User: The target is tRNA (guanine-N(7)-)-methyltransferase from Opitutaceae.
Target sequence: MPPPIEDARAIIANRAAELRAQLAAVPESWTDAVARGGGATLEIGCGHGHFIAAYAQAQPEVPCLAIDILAERLARAQKKLDRAGLRNAVLLRSEARLLLDNLPDWLRLRRVFVLFPDPWPKRRHHKNRLLQPDFLSALARHCVPEARLHFRTDHAPYFAEVQALLHEHPDWVLLDDAPWPFEHETVFQNRAATGYQSCSAQKRRSG
Starting binder sequence: MSFKELKNKLEETAKKQIKEGSSLDDAQDKILDVFEKLGYDPREHFLAILFDIKDSDVLEFLKDHVGFYF

Predicted starting complex, target first:
Amino acid sequence: MPPPIEDARAIIANRAAELRAQLAAVPESWTDAVARGGGATLEIGCGHGHFIAAYAQAQPEVPCLAIDILAERLARAQKKLDRAGLRNAVLLRSEARLLLDNLPDWLRLRRVFVLFPDPWPKRRHHKNRLLQPDFLSALARHCVPEARLHFRTDHAPYFAEVQALLHEHPDWVLLDDAPWPFEHETVFQNRAATGYQSCSAQKRRSG
Amino acid sequence: MSFKELKNKLEETAKKQIKEGSSLDDAQDKILDVFEKLGYDPREHFLAILFDIKDSDVLEFLKDHVGFYF
């Protein structure tokens, strides 16, 4: 295998350094809210920010963090937060593993939303799926005790695989009857006709 | 291969899939083949290219056809 391209590594390293700087510059009130509330809520893949804005508005005391890779989507999401006067949500341009690798020690997660991630339908591509055993382990290391992971998809085979992964995972307990924590009808309207499935898991206590 | 050459190859591949109206699955195959046939780790190189691309048509296509959350 050829060695990694040095310019690609430099671009990723620069983004990582920028993420750390942005997180170091968050307002003290946001940092205090993380400490007081026992962790932040994270949305992975926030798009235009419809879900995270609604969540942050409904949960004004909860510090929220949301990521997406597309700068144009984040710009629209930021305008949405600004129009609503929301100060409890921070948006970052990142990929999920890159974010986790660069979280400061004080920023623990108590709730994580993964809504409609790419299902990568072909078996040869399943290694590209977000929800993998190693990602779930990495996520758990950044979560507080009792933290919850919320997953929603319209791809039934992926849903079944994630349920199986969570059932067998050393760090997570699949919850059978927990109510879904927050609904925002506008975000999910396009998915209602095709249907979707939801599940939640809770971080196991260390044994 | 240089980063610029790899980025150009990805962009050309994406533009071809847009022109052909390729299905989601076919587009995903072609995009990943840019990396995998050359032996490059897609997670490391694909993300770097996504952070560097300026062409909004290509970015929108990749958003709609190839998931960005490894």
All structures and binding outcomes here are computer estimates drawn from predicted interfaces; none has been measured.
The first mutant carries A48F and K63Y. In the reference, the binder's Ala48, on helix 3, sits against the target's Ala8, Ile11 and Ile12. Lys63, on helix 4, lies along the target's Leu70 and Arg73, with its positive charge close to Arg73's. What happens?

Advisor: Computed binding goes down sharply, and the reference stands. The model finds no dependable placement for either new side chain. Phe48 may be too bulky for a spot that alanine fills, but the two mutations came together, so neither can be blamed alone.

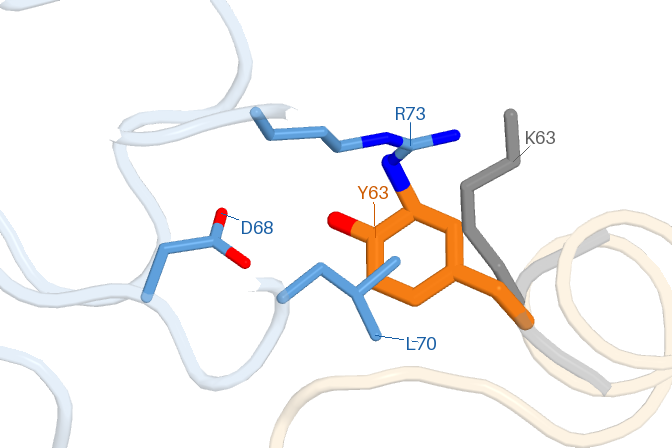
K63Y in close-up, with the old side chain in gray, the new one in orange and the target's Asp68, Leu70 and Arg73 in blue. Dashes in these pictures mark polar contacts in a single prediction; some don't hold up in repeat predictions, and the text doesn't count them.

User: Next, L24S with F70Q. Leu24, on helix 2, has no steady contact with the target. Phe70, at the binder's C-terminal end, hydrogen-bonds through its backbone to the target's Glu95 and rests on Asn128.

Advisor: The predicted effect is positive, and this mutant becomes the reference. Ser24 still touches nothing steadily. Gln70 now pairs backbone to backbone with the target's Ala96 and lies against Pro117, while the binder's Phe51 gains a backbone hydrogen bond to Arg93. A polar side chain may suit this exposed end better than phenylalanine, though the pair of mutations doesn't prove it.

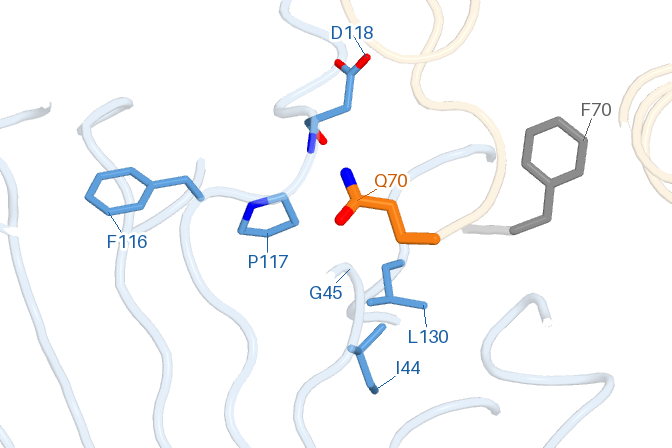
F70Q, with the old binder laid onto the new pose, near the target's Ile44, Gly45, Phe116, Pro117, Asp118 and Leu130.

User: Then Q28M and F51I. Gln28, on helix 2, hydrogen-bonds to the target's Asp118 and covers Trp120. Phe51, on helix 3, is surrounded by the target's Ile12, Arg15, Ile69, Arg93 and Leu98, and its backbone bonds to Arg93.

Advisor: The modelled interaction gets much weaker, so the reference is kept. Neither Met28 nor Ile51 is placed with confidence. Isoleucine is smaller than phenylalanine and has no aromatic ring, so it probably fills that pocket less well; methionine also gives up glutamine's polar group. Their shares can't be separated.

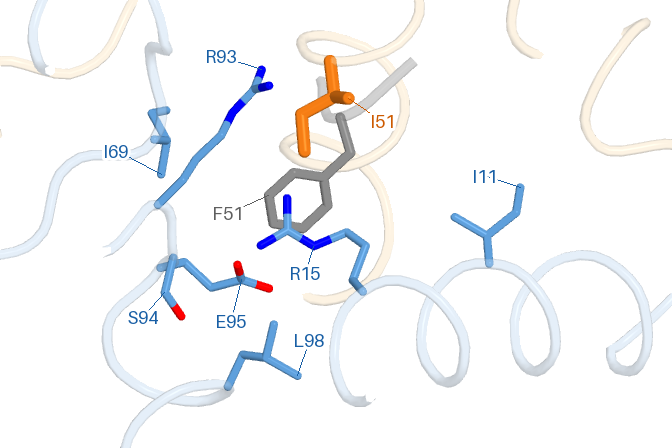
F51I beside the target's Ile11, Arg15, Ile69, Arg93, Ser94, Glu95 and Leu98.

User: What about leucine at 28, as Q28L with D26E? Asp26, also on helix 2, only grazes the target's Lys122.

Advisor: Again the change is computed to be strongly unfavorable, and the reference holds. Leu28 still covers Trp120 and reaches His125, but it cannot hydrogen-bond to Asp118 as glutamine did. Glu26 has no steady contact. Three contacts near the binder's C-terminus also vanish: Val66 with Trp120, Gly67's backbone with Asp118, and Phe68 with Asn128. Losing the polar group at 28 is a plausible cause, not an isolated one.

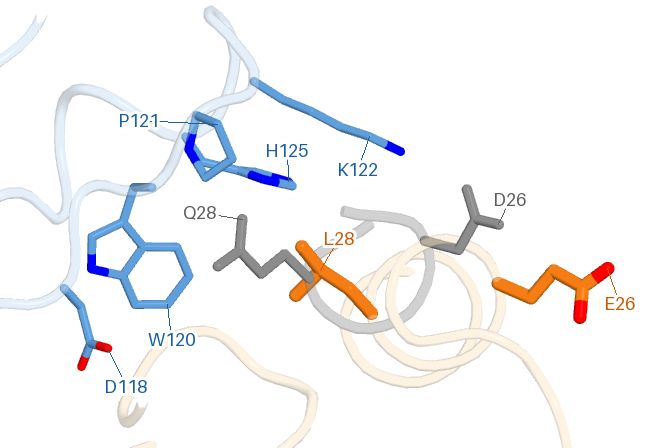
Q28L and D26E near the target's Asp118, Trp120, Pro121, Lys122 and His125.

User: F51D comes alone, replacing the ring that sits among Ile12, Arg15, Ile69, Arg93 and Leu98. Could an acid use those two arginines?

Advisor: It does, yet computed binding drops steeply and the reference is unchanged. Asp51 forms salt bridges with the target's Arg15 and Arg93, but the whole binder shifts. Its Phe3 and Leu6 let go of the target's Asp7, Ala8 and Ile5. The likely reason is that two salt bridges don't repay the loss of a large nonpolar side chain from a mostly greasy pocket.

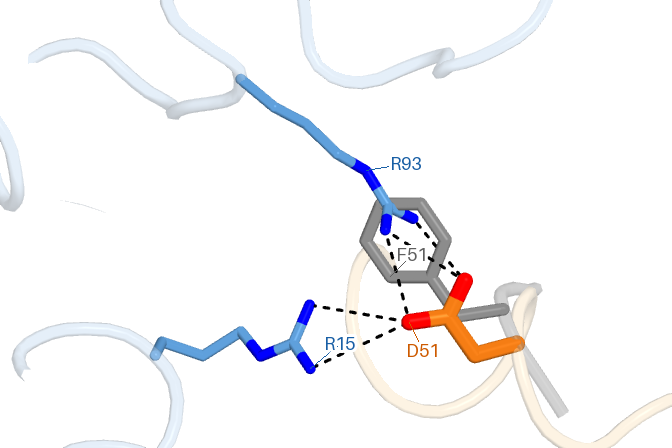
F51D, with the old binder laid onto the new pose, beside the target's Arg15 and Arg93.

User: Tyrosine keeps a ring there. The mutant is F51Y with M1Q, where Met1 merely brushes the target's Ile5.

Advisor: Predicted binding is weaker, though not by as much, and the reference remains. Tyr51 keeps most of the pocket contacts and hydrogen-bonds to the backbone of the target's Glu95. However, backbone bonds to Arg93 from positions 50 and 51 are gone, and Leu6 leaves Ile5. The added hydroxyl may sit poorly among nonpolar neighbors, but M1Q could also contribute.

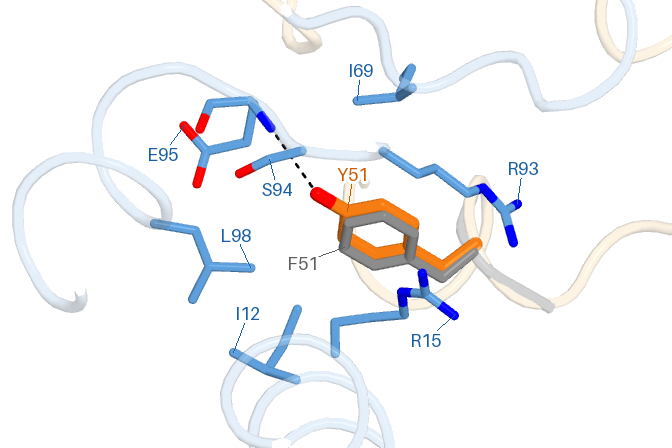
F51Y among the target's Ile12, Arg15, Ile69, Arg93, Ser94, Glu95 and Leu98.

User: Now Q28Y and G39I. Gln28 still bonds to Asp118 and covers Trp120; Gly39, in the loop before helix 3, skims the target's Met1 and Pro2.

Advisor: This mutant fares far worse in the predictions and is not carried forward. Neither new side chain gets a trustworthy position. Both replacements are much bulkier, so crowding is a reasonable guess, but the model can't say at which site.

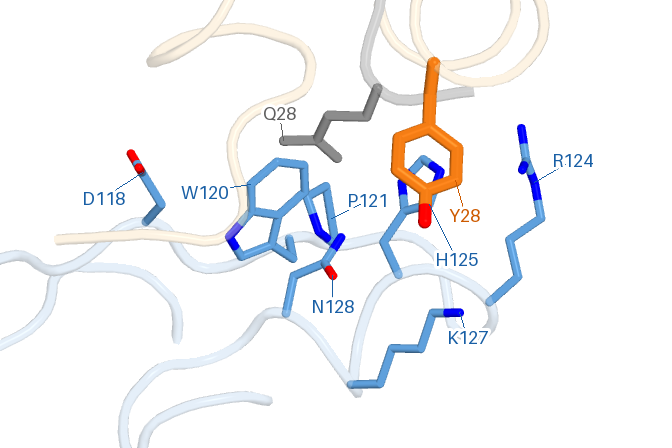
Q28Y near the target's Asp118, Trp120, Pro121, Arg124, His125, Lys127 and Asn128.

User: D29R and D64W remove two acids. Asp29, on helix 2, forms salt bridges with the target's Lys122 and Arg124 and hydrogen-bonds to His125. Asp64, on helix 4, forms one with Arg73.

Advisor: The predicted effect is strongly negative, and the reference stays. Arg29 and Trp64 both lose steady contact with the target. Asp25 picks up a salt bridge with Lys122, but that isn't enough. Arginine at 29 would face positive charges that aspartate had balanced, and tryptophan cannot replace the charge at 64; both losses probably matter.

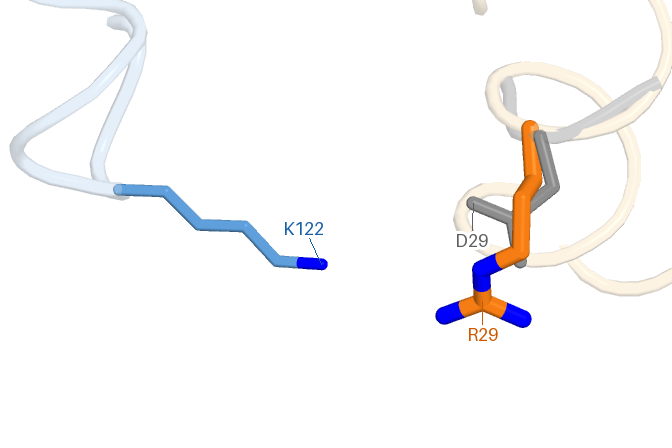
D29R, with the old binder laid onto the new pose, near the target's Lys122.

User: Then gentler swaps, D25E and E36D. Asp25 lies against the target's Lys122, and Glu36, at the end of helix 2, just reaches Lys127.

Advisor: Computed binding is essentially level, so the reference is retained. Glu25 touches Pro121 as well as Lys122, Asp36 has no steady contact, and Phe51 loses its backbone bond to Arg93. Both mutations preserve negative charge, which may be why so little changes.

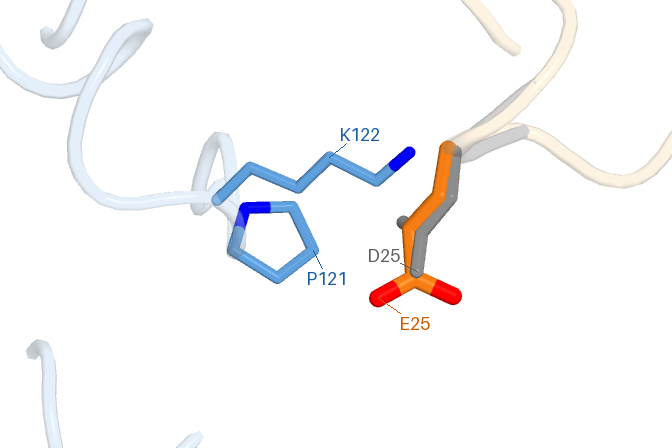
D25E beside the target's Pro121 and Lys122.

User: L32F, alone. Leu32, on helix 2, rests against the target's Trp120 and His125.

Advisor: The modelled interaction gets stronger, and L32F joins the reference. Phe32 holds both contacts and adds Asn128. Some hydrogen bonds rearrange: Gln28 loses its bond to Asp118, while Phe68's backbone gains one to the same residue. A broader aromatic side chain likely covers Trp120 and His125 better than leucine.

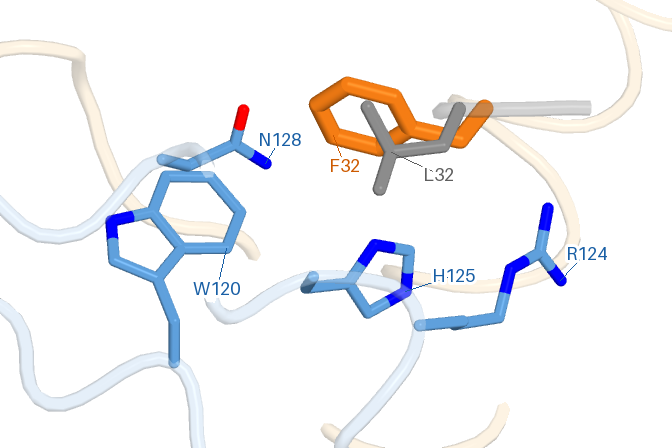
L32F near the target's Trp120, Arg124, His125 and Asn128.

User: Does the same idea work with H45F? His45, on helix 3, touches the target's Pro4 and Ile5 and hydrogen-bonds to the backbone of Ile5.

Advisor: There is no real change, so the reference is left as it is. Phe45 gives up that hydrogen bond but adds Ala8 to Pro4 and Ile5. More nonpolar contact and one lost polar contact seem to cancel out.

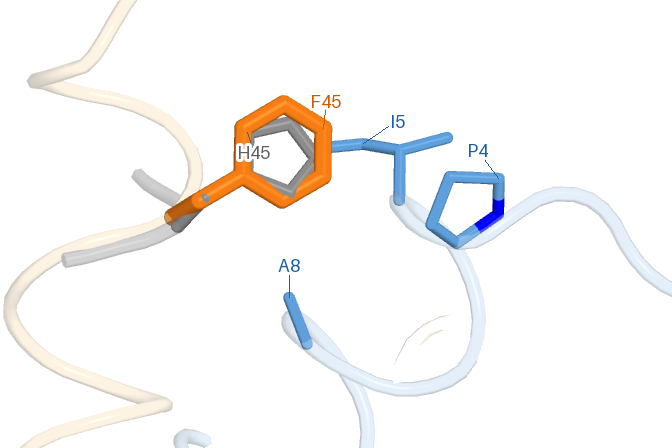
H45F beside the target's Pro4, Ile5 and Ala8.

User: And Q70F, which restores the starting residue? Gln70 now pairs backbone to backbone with Ala96, touches Pro117 and Leu130, and hydrogen-bonds to Asp118.

Advisor: Computed to be unfavorable, it leaves the reference in place. Phe70 touches only the target's Glu95, and all of Gln70's contacts go. Phenylalanine has no polar side-chain group to offer Asp118, which fits the loss. Here the swap is isolated, so it supports glutamine at 70.

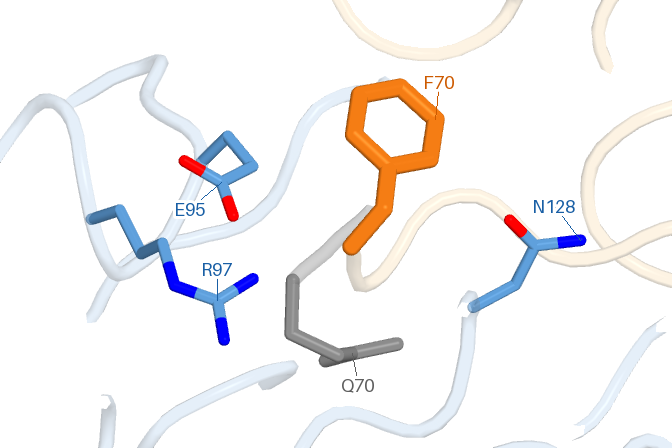
Q70F, with the old binder laid onto the new pose, near the target's Glu95, Arg97 and Asn128.

User: G67A is a tiny change. Gly67, in the C-terminal loop, is only lightly in touch with the target's Asp118 and Trp120.

Advisor: Even so, computed binding goes down, and the reference persists. Ala67 actually gains contact with Asp118 and a backbone hydrogen bond to Trp120. Elsewhere, Asp29 loses its bond to His125, Phe32 leaves Asn128 and His45 leaves Pro4. The contacts don't clearly explain the result.

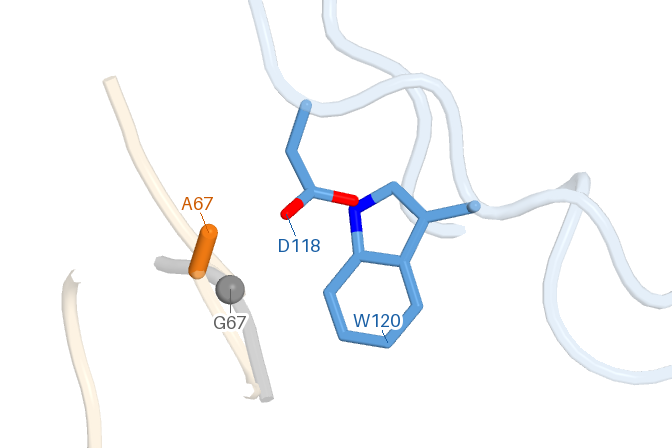
G67A beside the target's Asp118 and Trp120.

User: H45F returns, now with Y69P. Tyr69, in the same loop, lies against the target's Glu95 and Asn128 and hydrogen-bonds to Asn128.

Advisor: Predicted binding improves, and both mutations enter the reference. Phe45 meets Ile5 and Ala8, while Pro69 has only slight contact with Ile69 and Glu95. Asp25 gains a salt bridge with Lys122, and Gln28 a hydrogen bond to His125. Since H45F alone made no difference, the gain depends on Y69P or on the combination; proline's rigidity might steady the loop, but Y69P was never tried alone.

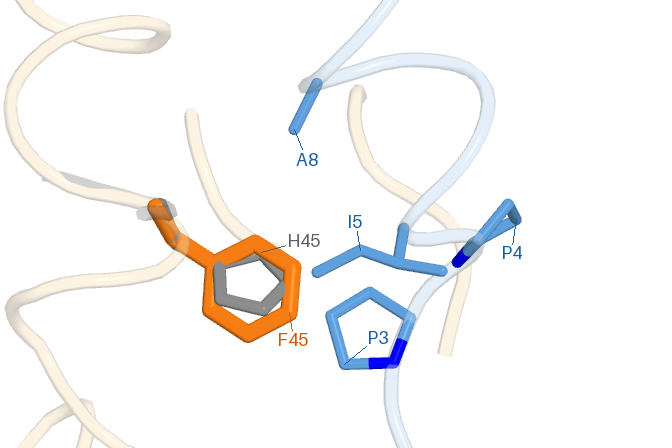
H45F near the target's Pro3, Pro4, Ile5 and Ala8.

User: Next, D52I and L59F. Asp52, on helix 3, touches the target's Ile11; Leu59, on helix 4, covers Leu70.

Advisor: The modelled interaction weakens greatly, and the reference is not replaced. Both new residues keep their old partners, but Asp25 loses its salt bridge with Lys122, Gln28 leaves Trp120 and Phe51 leaves Ser94. Those losses fit the drop without showing which mutation causes it.

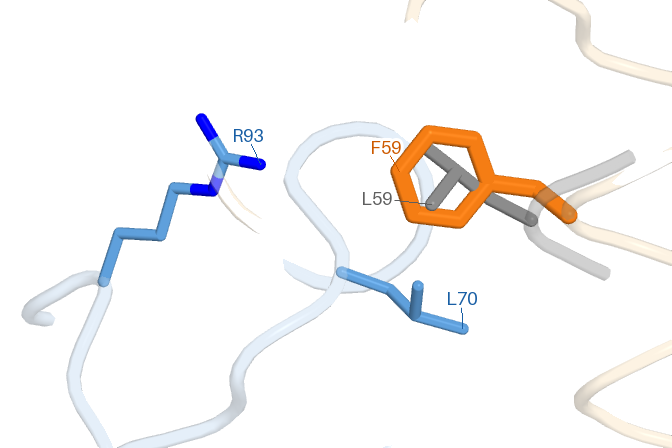
L59F near the target's Leu70 and Arg93.

User: And L59I by itself, at that same contact with Leu70?

Advisor: The predicted effect is negative, so the reference stands. Ile59 still meets Leu70, yet Gln28 leaves Trp120, Leu50's backbone loses Arg93 and Ser56 loses its hydrogen bond to Glu72. Isoleucine is as nonpolar as leucine but differently branched, so shape probably matters here.

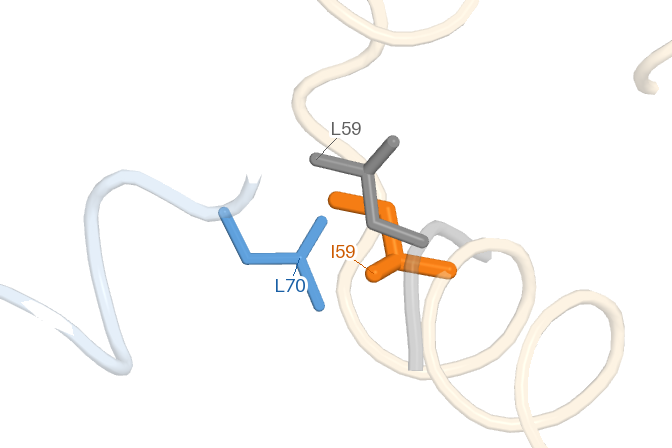
L59I beside the target's Leu70.

User: Which design is best overall?

Advisor: The one combining L24S, L32F, H45F, Y69P and F70Q, with a large predicted improvement over the start.
Final binder sequence: MSFKELKNKLEETAKKQIKEGSSSDDAQDKIFDVFEKLGYDPREFFLAILFDIKDSDVLEFLKDHVGFPQ

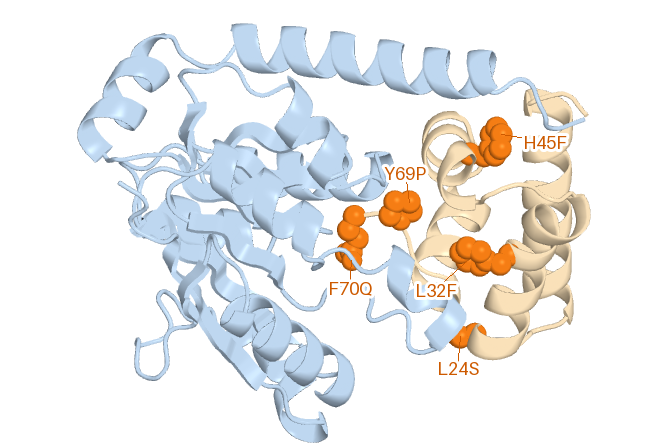
The whole final complex, with the target in pale blue, the binder in pale orange and the side chains that differ from the start as orange spheres.

User: So what does this target want from a binder?

Advisor: The predictions favor a nonpolar core on helix 3. Phe51 fills the pocket formed by the target's Ile12, Arg15, Ile69, Arg93 and Leu98; aspartate there is costly by itself, and isoleucine and tyrosine lose in company. Small Ala48 fits beside Ala8, Ile11 and Ile12, and the one mutant with a bulkier residue there falls sharply. Position 45 accepts histidine or phenylalanine.

On helix 2, an aromatic residue at 32 suits Trp120 and His125. Glutamine at 28 is worth keeping: methionine, leucine and tyrosine all coincide with large drops, though never alone. Acids at 25 and 29 suit the positive Lys122 and Arg124, so avoid reversing that charge.

On helix 4, keep leucine at 59 against Leu70, and acids at 60 and 64 facing Arg73. In the C-terminal loop, keep Gly67 and prefer glutamine to phenylalanine at 70. Proline at 69 looks promising alongside Phe45, but its own effect remains open.